Client: The target is a TonB C-terminal domain-containing protein from a Flavobacteriales bacterium.

Target sequence: MNKLIITLFLIVPLVGLSQSSEELKFDELFTQLDTMPTYVDGEEALLQFFNENSSMKFIKKKKYGSLVSINFIVSKEGKVYEPKVLVSTTKEKGEEVKRLILLTHWEPGIRKGKKVNVSHNLVVNVE

Starting antibody Fv: VH: QVQLVQSGAEVKKPGASVKVSCKASGYRFLDYAMHWVRQAPGQGLEWIGKINPASGKKHFNQKFEDRATLTVDRSTSTVYMELSSLRSEDTAVYYCAKRDYKGRVYWGQGTTVTVSS VL: DIQMTQSPSSLSASVGDRVTITCRTSGNDDDYFAWYQQKPGKAPKLLIYNADNLEDAVPSRFSGSGSGTDYTLTISSLQPEDFATYYCQHGDKYSWTFGGGTKVEIK

Consultant: Everything said here about binding, from structures to outcomes, comes from computational prediction rather than measurement.

Client: Numbering the heavy chain (HC) and light chain (LC) each sequentially, what does LC D30W do?

Consultant: It is expected to hurt. It replaces a small acid in CDR-L1 with a bulky aromatic. Neither the starting design nor the mutant docks convincingly, so no contact explains the result.

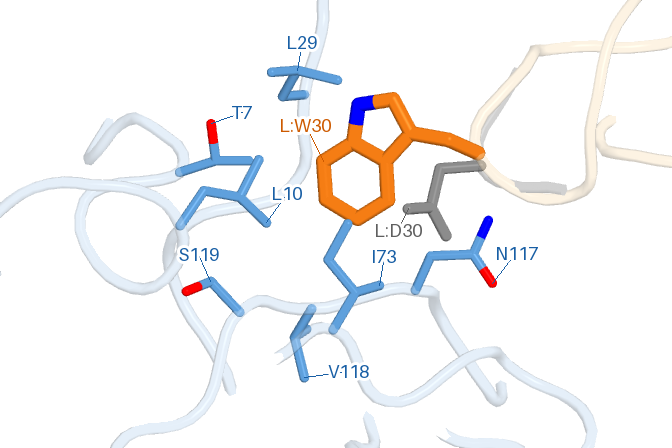
LC D30W, with the old binder overlaid on the new pose, shows the old side chain in gray, the new in orange and target residues including L29, I73 and V118 in blue. These views use one predicted model apiece and draw its polar contacts as dashes; some don't hold up in repeat predictions, and the text doesn't count them.

Client: What about LC D30N at the same position?

Consultant: This is also expected to hurt. Asparagine keeps roughly the shape of aspartate without its charge, but the antibody still has no reliable placement on the target.

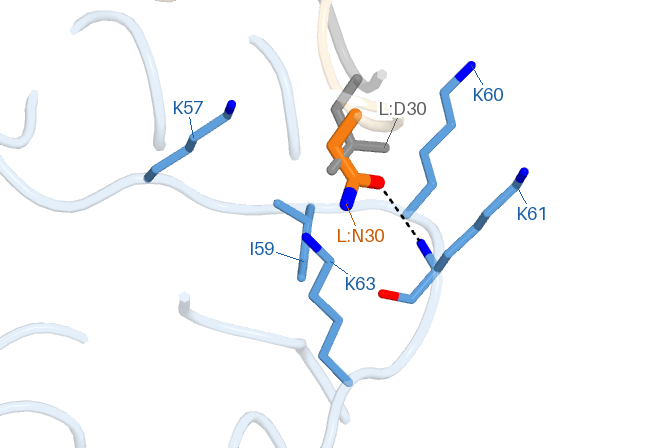
LC D30N is shown with target K57, I59, K60, K61 and K63.

Client: How does HC A33G fare?

Consultant: It is predicted to hurt relative to the start. Glycine removes a methyl group and may loosen CDR-H1, though without a dependable pose that is only a guess.

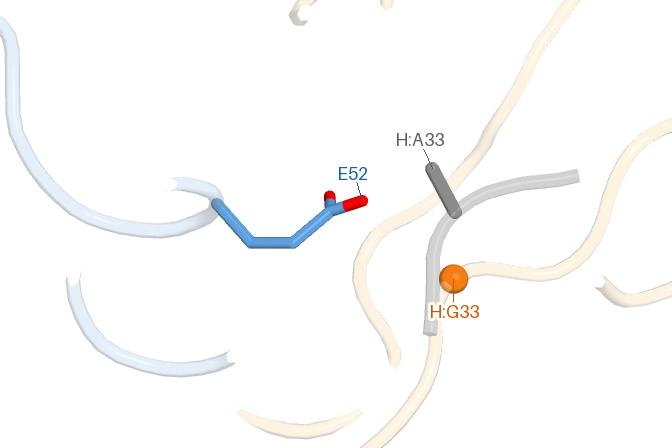
HC A33G is shown with target E52.

Client: And HC R28N?

Consultant: The mutation is expected to hurt. A long, positive side chain in CDR-H1 becomes a short, neutral amide. How the proteins meet remains uncertain, and so does the cause.

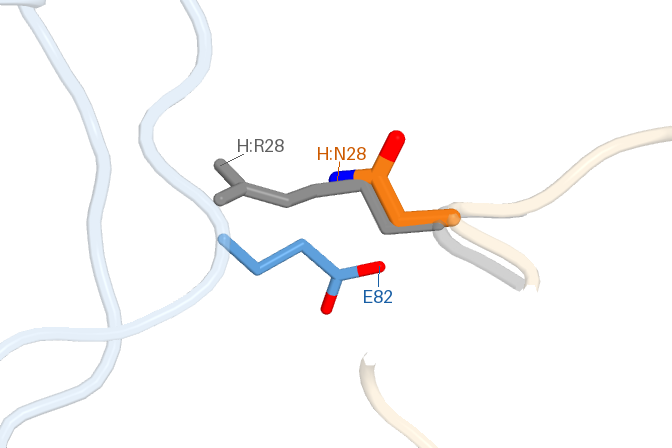
HC R28N appears with target E82, with the old binder overlaid on the new pose.

Client: What happens with HC L30I?

Consultant: Expect it to hurt. This CDR-H1 residue stays hydrophobic, with its branch moved closer to the backbone. Neither version gives a trustworthy interface to interpret.

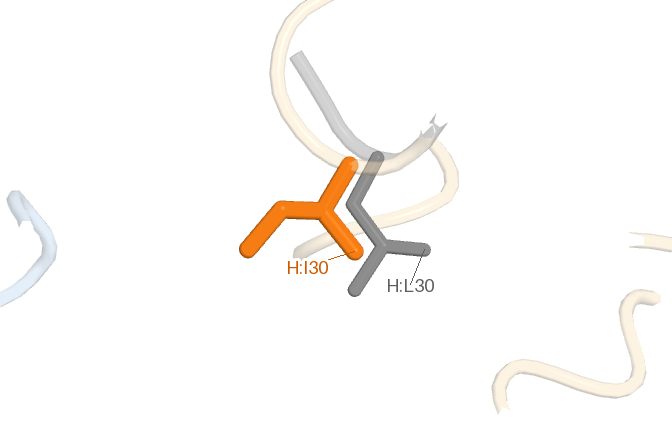
HC L30I is shown with no target residue close enough to draw.

Client: What does LC K93L do?

Consultant: It too is expected to hurt, so the starting sequence remains the best design so far. Leucine removes a charge and hydrogen-bond donor from CDR-L3, but the docking is too uncertain to identify a lost partner.

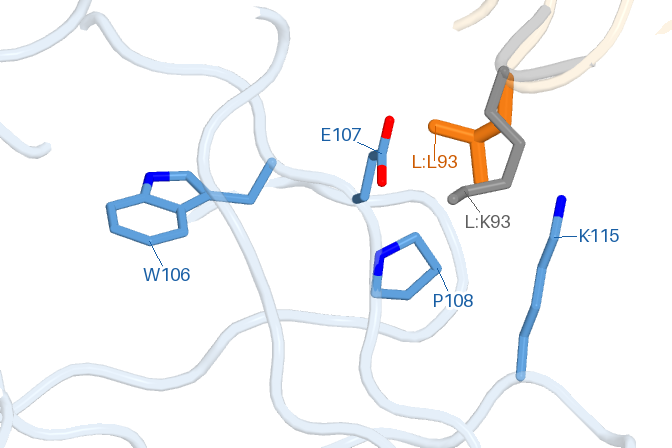
LC K93L appears with target W106, E107, P108 and K115, with the old binder overlaid on the new pose.

Client: How about HC D31V?

Consultant: This one is expected to help. The antibody now adopts a credible pose, with HC V31 in CDR-H1 resting against target Y39. A small hydrophobic side chain probably suits that aromatic ring better than aspartate, whose charge is costly to shield from water. The mutant becomes the best design so far.

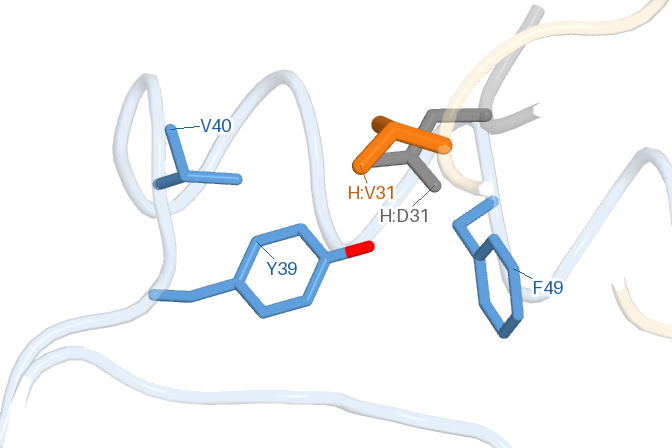
HC D31V is shown with target Y39, V40 and F49.

Client: On that background, what does HC D100E do?

Consultant: It is expected to hurt badly. HC D100 in CDR-H3 only grazes target Q48, yet lengthening it by a methylene leaves the complex without a reliable pose. So faint a contact does not explain the loss. Perhaps aspartate supports the shape of the loop. It stays in place.

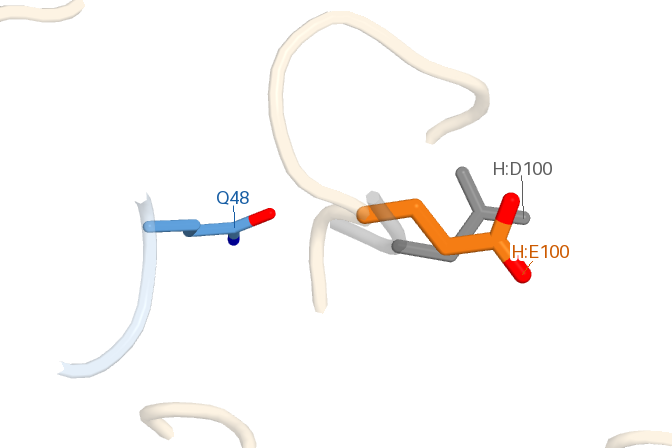
HC D100E appears with target Q48, with the mutant overlaid on the earlier design's pose.

Client: And HC K57L?

Consultant: That is expected to help a great deal. The lysine in CDR-H2 lies against target N53, and leucine does the same, while HC K50 gains a salt bridge to target E52. Removing a positive charge may let the loop settle more comfortably here, though the contacts cannot separate losing lysine from gaining leucine. The mutation is carried forward with HC D31V.

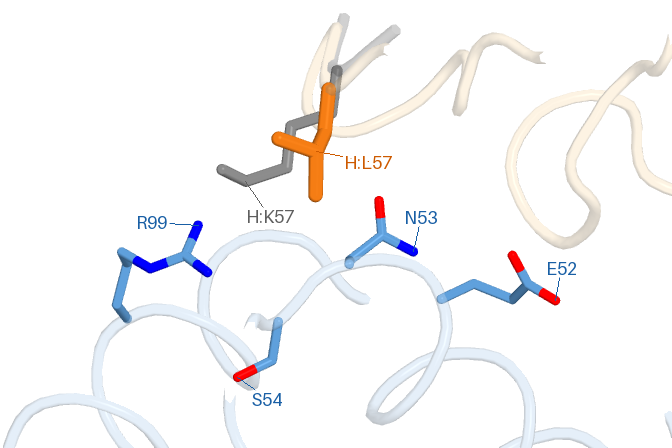
HC K57L is shown with target E52, N53, S54 and R99.

Client: What comes of HC N52A?

Consultant: It is expected to help. The asparagine in CDR-H2 hydrogen-bonds to the backbone of target E52 and touches target E52 and N53. Alanine keeps only the packing against E52, but its neighbors gain: HC A33 meets target E52, HC S55 makes a backbone hydrogen bond with target N53, and HC L57 reaches target S54. A smaller residue plausibly lets the surrounding surface fit more closely. It joins the best design so far.

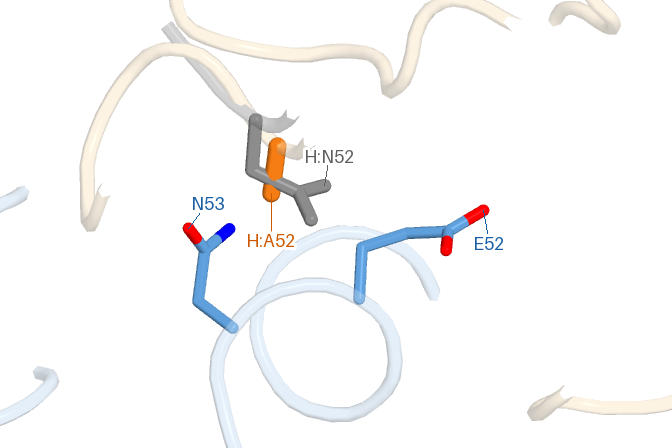
HC N52A is shown with target E52 and N53.

Client: What about LC N53S?

Consultant: Essentially no change is expected. Neither polar side chain at this CDR-L2 position makes a lasting contact with the target, which fits the result. The mutation is not kept.

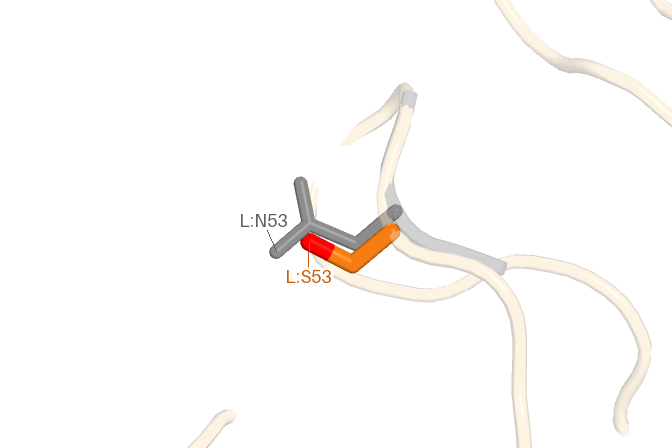
LC N53S is shown with no target residue within drawing range.

Client: How does HC L30A compare?

Consultant: It is predicted to come out about level. Leucine and alanine both merely brush target F49. Elsewhere, HC A33 gains a backbone hydrogen bond with target E52, while HC V31 loses its contact with target Y39, and target E52 loses both the HC K50 salt bridge and the HC A52 packing. These shifts may offset each other, and leucine stays.

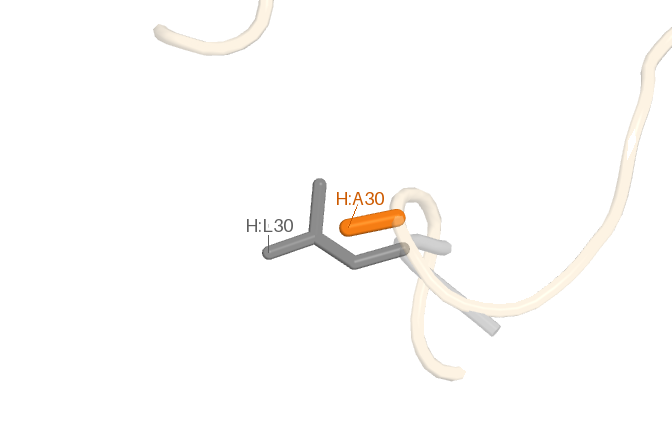
HC L30A is shown with no target residue near enough to include.

Client: And HC L57N?

Consultant: It is expected neither to help nor to hurt. Leucine's packing against target N53 and S54 gives way to a hydrogen bond to the backbone of target E52, and LC K93 gains contact with target S55. Since a polar amide does about as well, the earlier gain here may owe more to removing lysine's charge or length than to hydrophobicity. Leucine is retained.

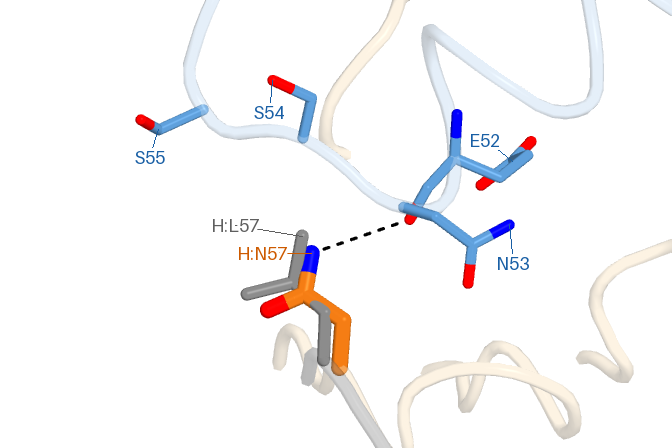
HC L57N is shown with target E52, N53, S54 and S55.

Client: What does HC A54H do?

Consultant: The mutation is expected to hurt severely. Alanine in CDR-H2 sits against target F49, whereas histidine contacts target L103. HC V31 shifts from target Y39 to F49, HC Y32 loses its hydrogen bond to target D41, and HC L57 loses its packing against target N53. A new salt bridge from HC R28 to target D41 does not compensate. The ring seems too large for the site and may displace both loops, so alanine stays.

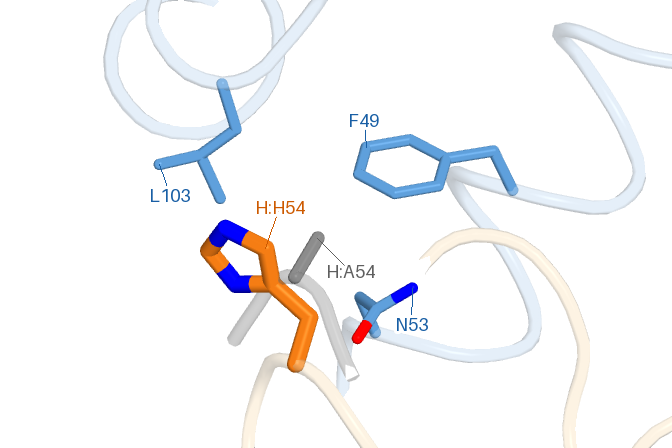
HC A54H is shown with target F49, N53 and L103.

Client: How about HC Y101P?

Consultant: Little difference is expected. Tyrosine in CDR-H3 lies across target D41, E44 and A45 and makes a backbone hydrogen bond with target Q48. Proline keeps only the E44 and A45 contacts. Target E52 gains a backbone hydrogen bond with HC A33 but loses the HC K50 salt bridge and HC A52 packing. The aromatic ring appears dispensable, though the contacts do not show why these losses cost so little. Tyrosine is kept.

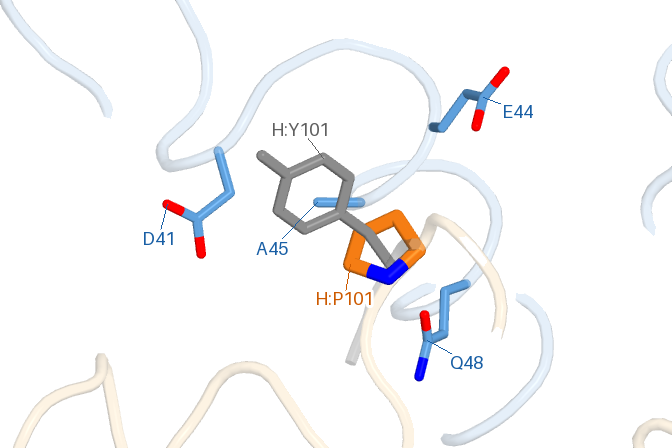
HC Y101P is shown with target D41, E44, A45 and Q48.

Client: And HC R99Q?

Consultant: Predicted binding is about the same. Both residues at this CDR-H3 position make a backbone hydrogen bond with target Q48, which presumably does not need arginine's charge. The mutation is not carried forward.

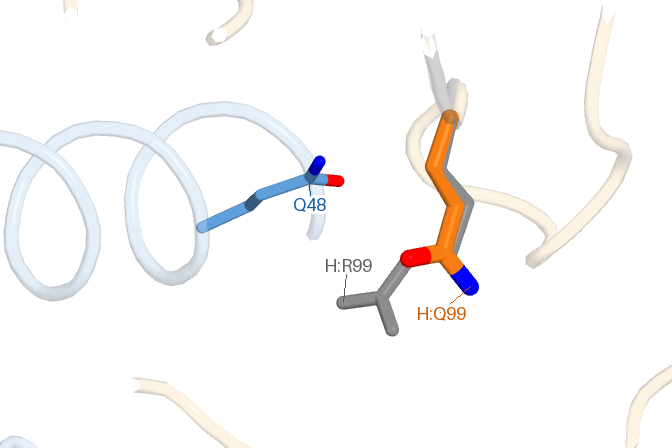
HC R99Q is shown with target Q48.

Client: Which design is best overall?

Consultant: It is HC D31V+K57L+N52A, with the LC unchanged. It is predicted to bind far better than the start, and its interface is modelled with confidence.

Final sequence: VH: QVQLVQSGAEVKKPGASVKVSCKASGYRFLVYAMHWVRQAPGQGLEWIGKIAPASGLKHFNQKFEDRATLTVDRSTSTVYMELSSLRSEDTAVYYCAKRDYKGRVYWGQGTTVTVSS VL: DIQMTQSPSSLSASVGDRVTITCRTSGNDDDYFAWYQQKPGKAPKLLIYNADNLEDAVPSRFSGSGSGTDYTLTISSLQPEDFATYYCQHGDKYSWTFGGGTKVEIK

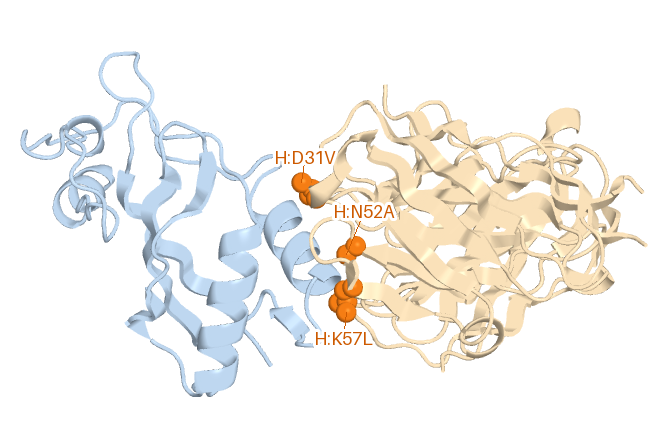
The whole final complex has the target in pale blue, the binder in pale orange and the side chains of HC D31V+K57L+N52A as orange spheres.

Client: What does this target want from a binder?

Consultant: The predictions favor an interface carried mostly by the HC. In CDR-H1, R28 and V31 cover target V40 and Y39, while HC Y32 hydrogen-bonds to target D41. HC A33, K50 and A52 gather around target E52, HC A54 meets target F49, and HC S55 and L57 engage target N53. HC R99 and Y101 make backbone hydrogen bonds with target Q48. LC K93 adds hydrogen bonds to the backbone of target N51, S54 and M56, which a leucine side chain could not supply.

The favored side chains are a small hydrophobic one at HC 31, alanine at HC 52 and 54, and an uncharged one, leucine or asparagine, at HC 57. Proline at HC 101, glutamine at HC 99 and alanine at HC 30 are tolerated without gain. The predictions argue most strongly against a bulky residue like histidine at HC 54, glutamate at HC 100 and lysine at HC 57. They also favor keeping HC R28, HC A33, LC D30 and LC K93 and avoiding isoleucine at HC 30, though those comparisons rest on uncertain poses.